# Side-chain swaps in a minibinder for 6-carboxy-5,6,7,8-tetrahydropterin synthase

The target, a bacterial 6-carboxy-5,6,7,8-tetrahydropterin synthase: MFYVTKEFTFDAAHKLLSYHGKCENLHGHTYKLRVTVYGKPDDEGMVIDFIELKKMVKNNVLNKLDHSYINEFIEQPSAENISKWIYDRLKPVIDNDRRELHEITLWETPTSFVCYKGENK

The starting design, a 91-residue minibinder: GPYRRGEAVLEEKEELVKEAVEKLRELLKEEGMDLEVKVDGKTVTVYAPRSVSETSIRDKAEKMYKLAKENPRFSRIFGVLAIKVLRFLNQ

Modelled complex:
């Protein structure tokens, strides 16, 4: 069994709403996204083809997030909520009888990140 | 210099980039915003006077996201440029 990873970047803007619903300032970030897949190699020796993983992430996540205003589709776009949103979109397209999505790591800044492994991990 | 400047090389076809910039200039003029936008091929540059306040920069970027939502055909291009405007805060 192996952990296989690929990293991505995207730029996006968000506001974090205060406790009383008061809007904060618009902030832009360059996020880093790490996708970690756990599983068993196929007959070609791969848990997942990196080209296919890139296409899955681009088509299901990055096409929506990159250069977006995240509040339009995530009500409170904290790094935690963005990472959960990413995980939930990738899990069903990555998982099969041989492999599973293990972890999403999302850096909001070069030094600040969140890890999300799903609800039951 | 006297201007804040942001530059993006866009992935879209040159013809669509030119149409988006023409539409954006029209919309910026209607909104009375003092952002200048130039295009050369797929390269787009946005400028604002350095005197523009931090609050005004955020307001401009926010309005550009509103324009992106209202103009779906150009939404990605306007979003790319909105990020460049927000980056003025780092200059």
């Amino acid at each position: 069994m192996f952990y296989v990873t690929k990293e991505f970047t995207f730029d996006a803007a968000h506001k974090l709403l205060s406790y009383h619903g008061k809007c904060e300032n618009l902030h832009g970030h360059t996020y880093k996204l790490r996708v970690t897949v756990y599983g068993k190699p196929d007959d070609e020796g791969m848990v997942i083809d990196f080209i296919e993983l890139k296409k899955m992430v681009k088509n299901n996540v990055l096409n929506k997030l990159d250069h977006s205003y995240i509040n339009e589709f995530i009500e409170q776009p904290s790094a935690e909520n963005i990472s959960k949103w990413i995980y939930d979109r990738l899990k069903p397209v990555i998982d099969n009888d041989r492999r599973e999505l293990h972890e999403i790591t999302l850096w909001e800044t070069p030094t600040s990140f969140v890890c999300y492994k799903g609800e039951n991990k | 210099g006297p201007y804040r400047r942001g530059e993006a090389v866009l992935e879209e076809k040159e013809e669509l980039v030119k149409e988006a910039v023409e539409k954006l200039r029209e919309l910026l003029k209607e909104e009375g915003m003092d952002l200048e936008v130039k295009v050369d091929g797929k390269t787009v540059t946005v400028y604002a006077p350095r005197s523009v306040s931090e609050t005004s920069i955020r307001d401009k970027a926010e309005k550009m996201y509103k324009l992106a939502k209202e103009n779906p055909r150009f939404s990605r291009i306007f979003g790319v440029l909105a990020i460049k405007v927000l980056r003025f805060l780092n200059q």

The site comprised the target's strand residues Asp11 to Ala13 and His27 to Thr30, with loop residues Lys15, Asn25, Leu26 and Asp66 to Tyr69. The binder met it with Arg58, Glu62 and Tyr65 on helix 2, and Arg76, Val80, Ile83, Leu86 and Arg87 on helix 3.

Each candidate was made by swapping residues in the running best, initially the starting design, and was then compared with it. All structures and outcomes were computed by prediction rather than measured.

## Leucine 86 to phenylalanine

One would expect the leucine 86 to phenylalanine variant to bind far more weakly than the running best. On helix 3, leucine had rested against target Leu26, whereas this candidate could not be placed reliably. The ring may have been too bulky.

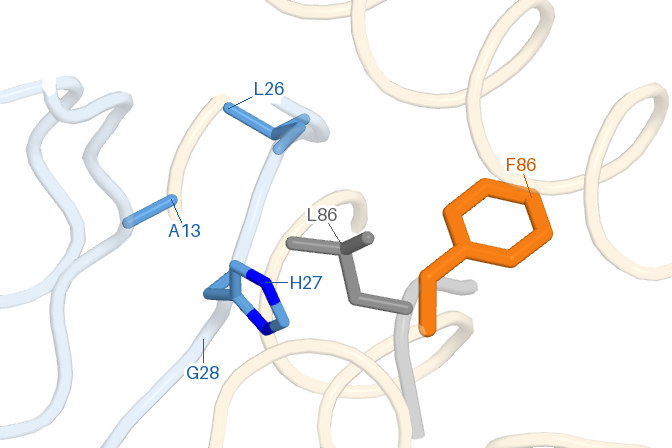
Leucine 86 (gray) to phenylalanine (orange), laid onto the earlier pose, with target Ala13, Leu26, His27 and Gly28 in blue. Each close-up shows one of several predicted models, with close polar atoms joined by dashes; the text counts only contacts that most of the models share.

## Leucine 86 to valine

Our model suggested that leucine 86 to valine greatly hindered recognition of the target. Again no dependable binding arrangement emerged. Valine is shorter and may have fallen short of target Leu26, so hydrophobicity alone seemed insufficient here.

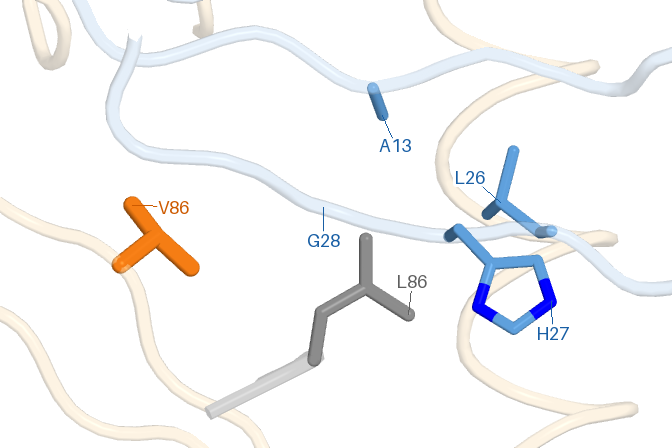
Leucine 86 to valine, laid onto the earlier pose, with target Leu26 and His27.

## Glycine 79 to phenylalanine

Owing to the glycine 79 to phenylalanine swap, the predicted complex weakened sharply. This helix 3 glycine had only grazed target His67, and with the ring added the binder's placement became uncertain. There was probably too little room for a large side chain.

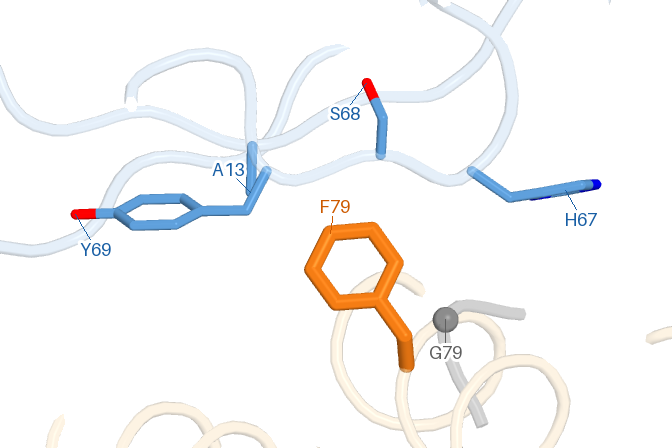
Glycine 79 to phenylalanine, with target His67, Ser68 and Tyr69.

## Tyrosine 65 to phenylalanine

The tyrosine 65 to phenylalanine candidate was expected to bind more tightly, and it became the running best. From helix 2, either ring lay against target Ala13, Leu26, Ser68 and Tyr69, so the contacts did not explain the gain. Perhaps tyrosine's hydroxyl was costly to bury in this partly nonpolar patch.

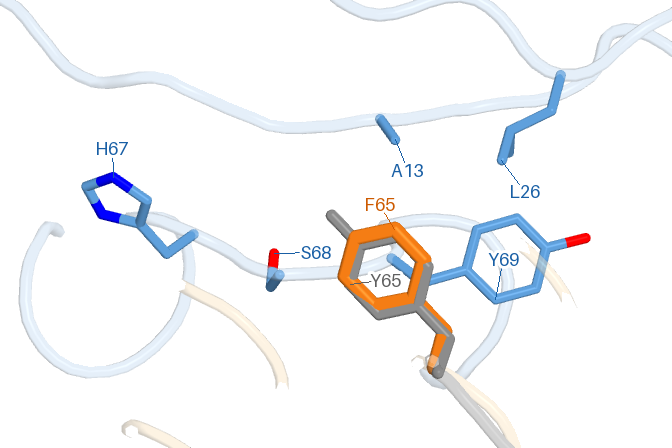
Tyrosine 65 to phenylalanine, with target Ala13, Leu26, Ser68 and Tyr69.

## Glutamate 62 to asparagine

Our model suggested that glutamate 62 to asparagine severely hindered recognition. The neutral amide lost the salt bridge from helix 2 to target Lys15, and the binder shifted. Its Arg58 left target Asn25 and Leu26, its Phe65 traded target Ala13 for Ala12 and His67, and its Ala68 also met that histidine. The charge pair may have held the helix in register.

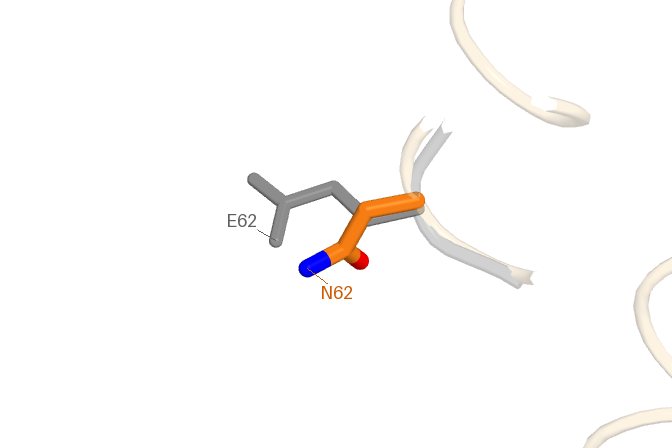
Glutamate 62 to asparagine, with the old binder laid onto the new pose.

## Phenylalanine 65 to threonine

With phenylalanine 65 swapped to threonine, the modelled complex became much weaker. The ring had spanned target Ala13, Leu26, Ser68 and Tyr69, and without it the binder found no convincing position. Small, polar threonine probably left that patch unfilled.

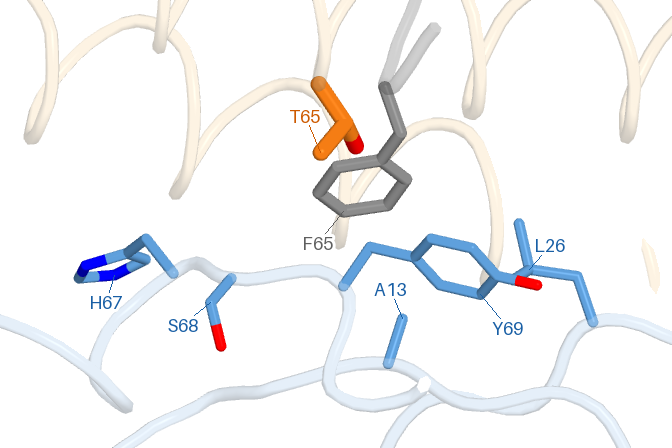
Phenylalanine 65 to threonine, with target Ala13, Leu26, Ser68 and Tyr69.

## Isoleucine 83 to methionine

One would expect the isoleucine 83 to methionine variant to bind more tightly, and this swap was carried forward. On helix 3, methionine kept isoleucine's contacts with target Asp11, Ala12 and His67 and added Ala13. Its longer, unbranched chain apparently reached farther along the target strand.

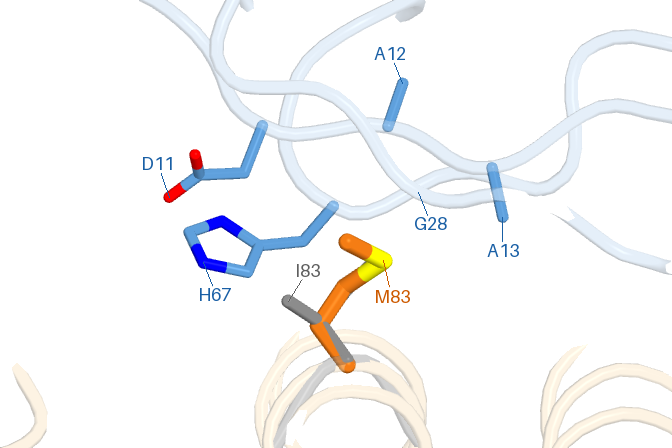
Isoleucine 83 to methionine, with target Asp11, Ala12, Ala13 and His67.

## Phenylalanine 65 to lysine

The model indicated that phenylalanine 65 to lysine greatly impaired recognition. No trustworthy arrangement was found. Lysine is long but lacks a flat face, and its charge would probably be unwelcome beside target Ala13 and Leu26.

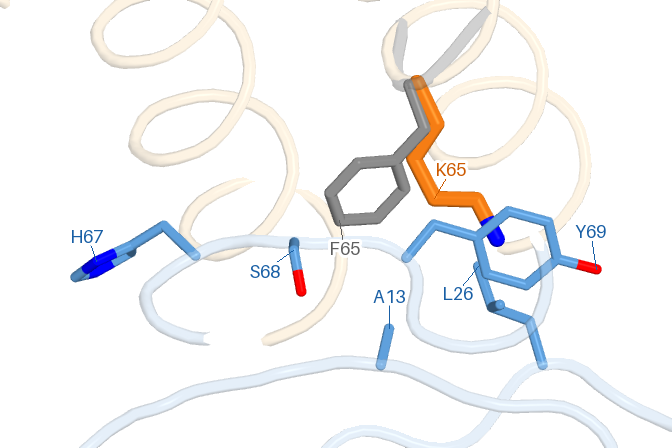
Phenylalanine 65 to lysine, laid onto the earlier pose, with target Ala13, Leu26 and Tyr69.

## Arginine 58 to glycine and methionine 83 to leucine

Owing to arginine 58 to glycine and methionine 83 to leucine together, the predicted complex weakened greatly. On helix 2, arginine had lain against target Asn25 and hydrogen bonded to the Leu26 backbone, whereas glycine merely brushed Leu26. Leucine kept methionine's partners, while binder Leu86 gained target His27 and binder Arg87 lost its hydrogen bond to target Thr30. Removing Arg58 was a plausible cause, but the swaps were not separated.

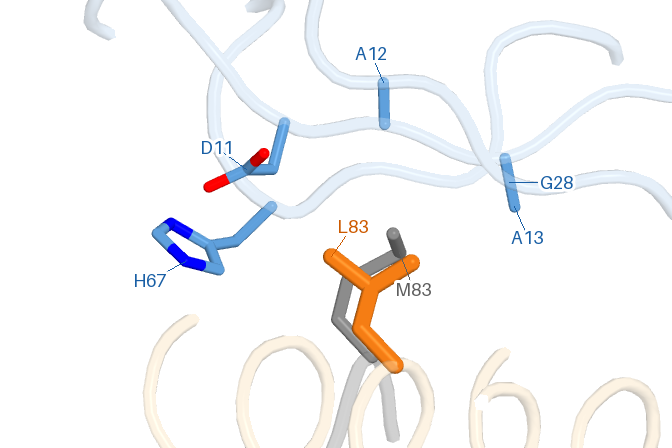
Methionine 83 to leucine, with target Asp11, Ala12, Ala13 and His67.

## Arginine 76 to threonine

The arginine 76 to threonine candidate was expected to bind more weakly than the running best. Arginine had formed a salt bridge from helix 3 to target Asp66. Short, neutral threonine made no lasting contact in its place, which probably accounted for the decline.

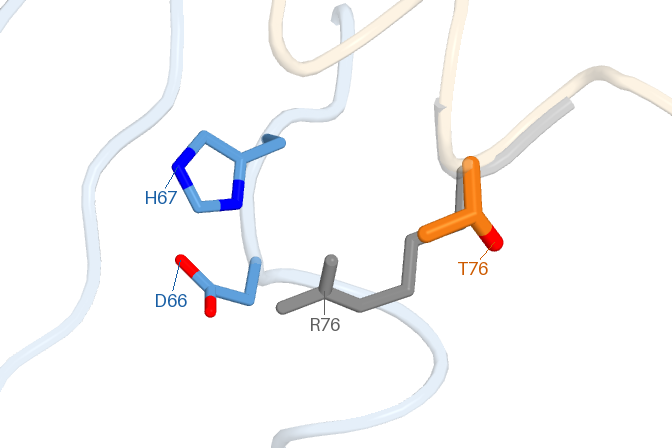
Arginine 76 to threonine, with target Asp66 and His67.

## Glutamate 62 to leucine

Our model suggested that glutamate 62 to leucine strongly hindered recognition. Leucine gave up the bridge to target Lys15 and settled against Leu26 and Tyr69, and the binder shifted again. Its Arg58 lost target Asn25 and the backbone hydrogen bond, while its Phe65 left target Leu26 for Ala12 and His67. New nonpolar contact apparently could not replace the charge pair.

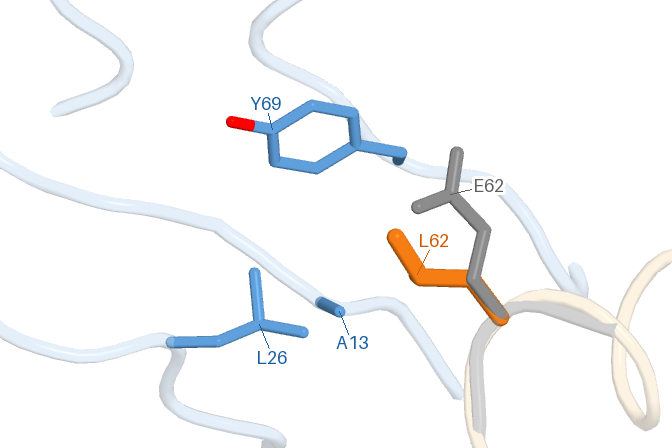
Glutamate 62 to leucine, the old binder laid onto the new pose, with target Ala13, Leu26 and Tyr69.

## Phenylalanine 65 to isoleucine

Owing to the phenylalanine 65 to isoleucine swap, the computed complex weakened severely. The binder could no longer be positioned with confidence. Although hydrophobic, branched isoleucine probably could not cover target Ala13, Leu26, Ser68 and Tyr69 as the ring had.

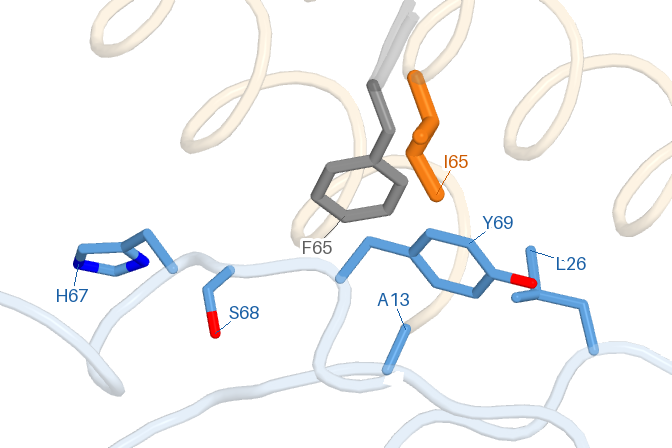
Phenylalanine 65 to isoleucine, with target Ala13, Leu26, Ser68 and Tyr69.

## Phenylalanine 65 to leucine and arginine 87 to methionine

One would expect phenylalanine 65 to leucine with arginine 87 to methionine to give far weaker binding. The candidate had no reliable placement. It lacked both the helix 2 ring and the helix 3 arginine that had bonded to target Asp11 and Thr30. Earlier swaps cast suspicion on the missing ring, but either change could have contributed.

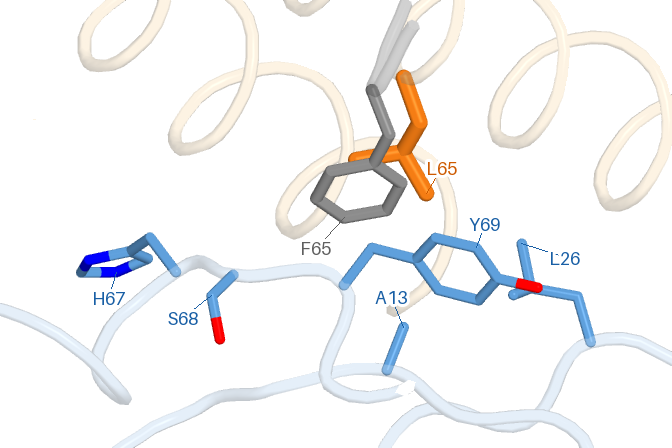
Phenylalanine 65 to leucine, with target Ala13, Leu26, Ser68 and Tyr69.

## Arginine 58 to lysine

The model indicated that arginine 58 to lysine hindered recognition. Lysine only skimmed target Asn25, Leu26 and His27, without arginine's backbone hydrogen bond, and binder Arg76 lost its bridge to target Asp66. Since the charge was unchanged, arginine's reach and flat, hydrogen-bonding tip seemed to matter.

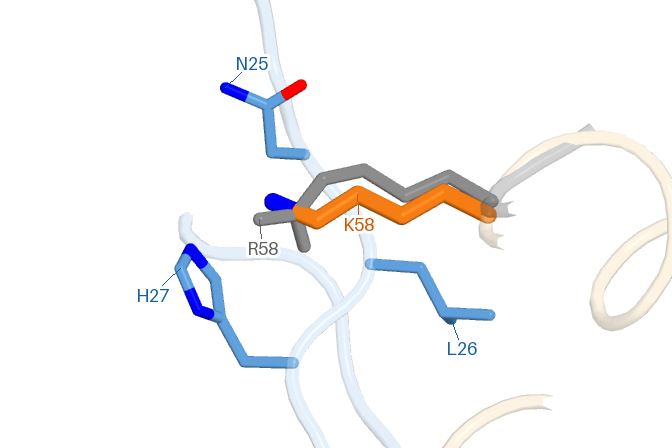
Arginine 58 to lysine, with target Asn25, Leu26 and His27.

## Serine 75 to lysine and arginine 76 to phenylalanine

Owing to serine 75 to lysine and arginine 76 to phenylalanine, the predicted complex strengthened, and both helix 3 swaps entered the running best. Where serine had lacked a stable partner, lysine formed a salt bridge with Glu72 on a target helix. Phenylalanine exchanged the bridge to target Asp66 for packing against Asp66 and His67, and binder Leu86 gained target His27. The benefit may have come from the new charge pair, the ring or both.

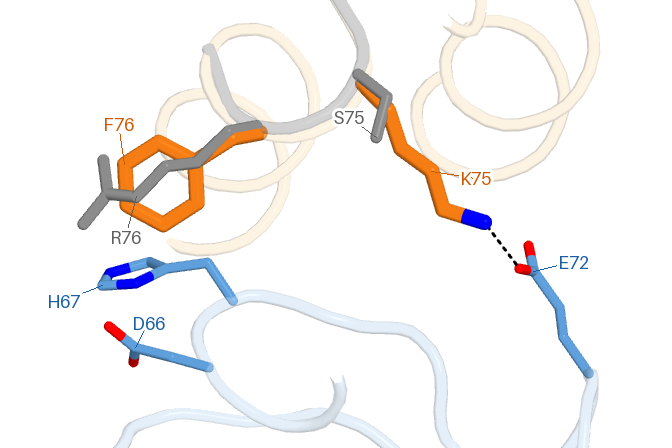
Serine 75 to lysine and arginine 76 to phenylalanine, with target Asp66, His67 and Glu72.

## Arginine 87 to histidine

The arginine 87 to histidine candidate was expected to bind about as tightly as the running best, which was retained. Arginine had bridged to target Asp11, lain against His29, and hydrogen bonded to Thr30 and the His29 backbone. Histidine only grazed target Asp11, so the contacts did not explain the tie. Such polar bonds may gain little over bonds to water.

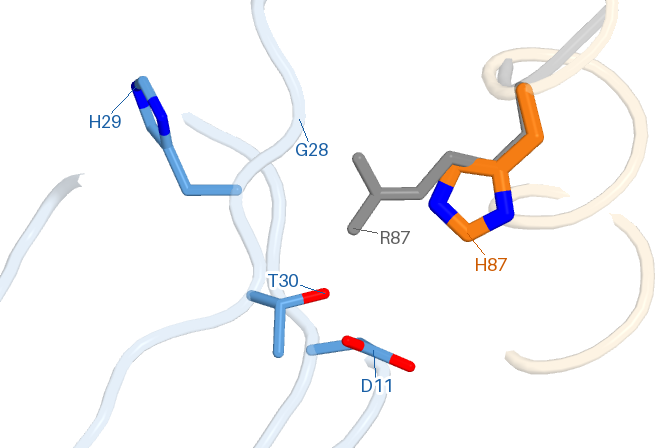
Arginine 87 to histidine, with target Asp11, His29 and Thr30.

## Leucine 86 to histidine

Our model suggested that leucine 86 to histidine hindered recognition. Histidine kept target His27 and added Gly28, including a backbone hydrogen bond, but lost Leu26. The polar bond apparently did not repay the loss of nonpolar contact between the leucines.

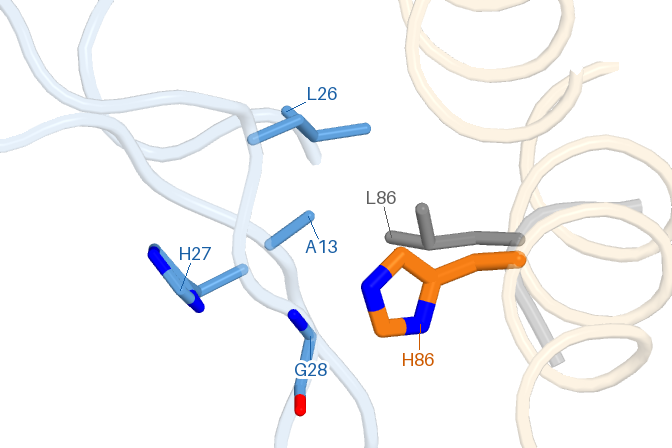
Leucine 86 to histidine, with target Leu26, His27 and Gly28.

## Proline 2 to lysine

With proline 2 swapped to lysine, the modelled complex stayed about as strong as before, and the swap was not kept. Neither residue engaged the target steadily from this binder loop, which probably explained the indifference.

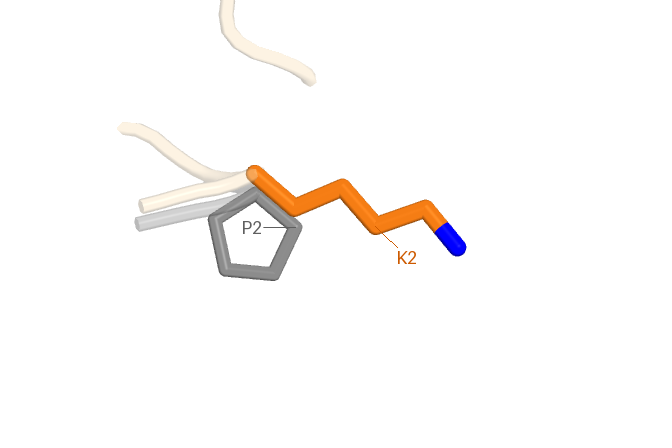
Proline 2 to lysine, with no target residue near enough to draw.

## Phenylalanine 76 to leucine and valine 80 to arginine

One would expect phenylalanine 76 to leucine with valine 80 to arginine to give much weaker binding. Leucine lost the ring's hold on target Asp66 and His67, arginine kept valine's contact with that histidine, and binder Leu86 lost target His27. Lost packing or an awkward new charge on helix 3 could have been responsible, since neither swap was tried alone.

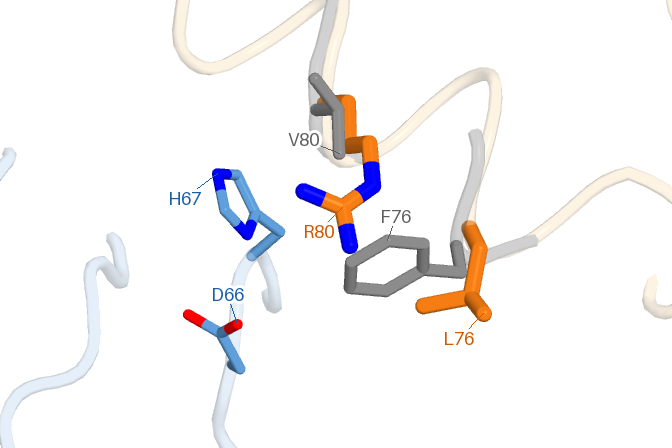
Phenylalanine 76 to leucine and valine 80 to arginine, with target Asp66 and His67.

## The final design and what the target favored

The best design overall: GPYRRGEAVLEEKEELVKEAVEKLRELLKEEGMDLEVKVDGKTVTVYAPRSVSETSIRDKAEKMFKLAKENPRFKFIFGVLAMKVLRFLNQ

It carried tyrosine 65 to phenylalanine, serine 75 to lysine, arginine 76 to phenylalanine and isoleucine 83 to methionine. It ranked far above the starting design, with a confidently predicted interface in which binder Lys69 also touched target Glu72.

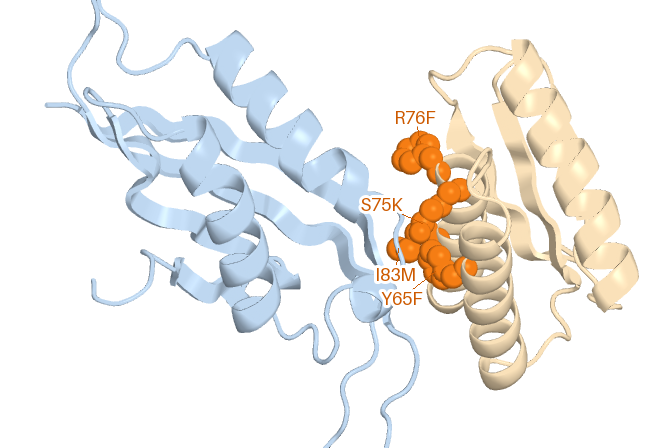
The final complex, with the target pale blue, the binder pale orange and the side chains that differ from the start as orange spheres.

On binder helix 2, the predictions favored phenylalanine at 65 against target Ala13, Ser68 and Tyr69, glutamate at 62 opposite target Lys15, and arginine at 58 reaching the target's Leu26 backbone. On helix 3, they favored flexible methionine at 83 along target Asp11 to Ala13 and leucine at 86 beside target Leu26. Lysine at 75 and phenylalanine at 76 were favored as a pair, facing target Glu72, Asp66 and His67. Position 87 tolerated histidine despite arginine's extensive contacts.

The predictions argued against nonaromatic residues at 65, neutral ones at 62, lysine at 58, a bulky ring at 79, threonine at 76, and shorter or ring-bearing replacements at 86.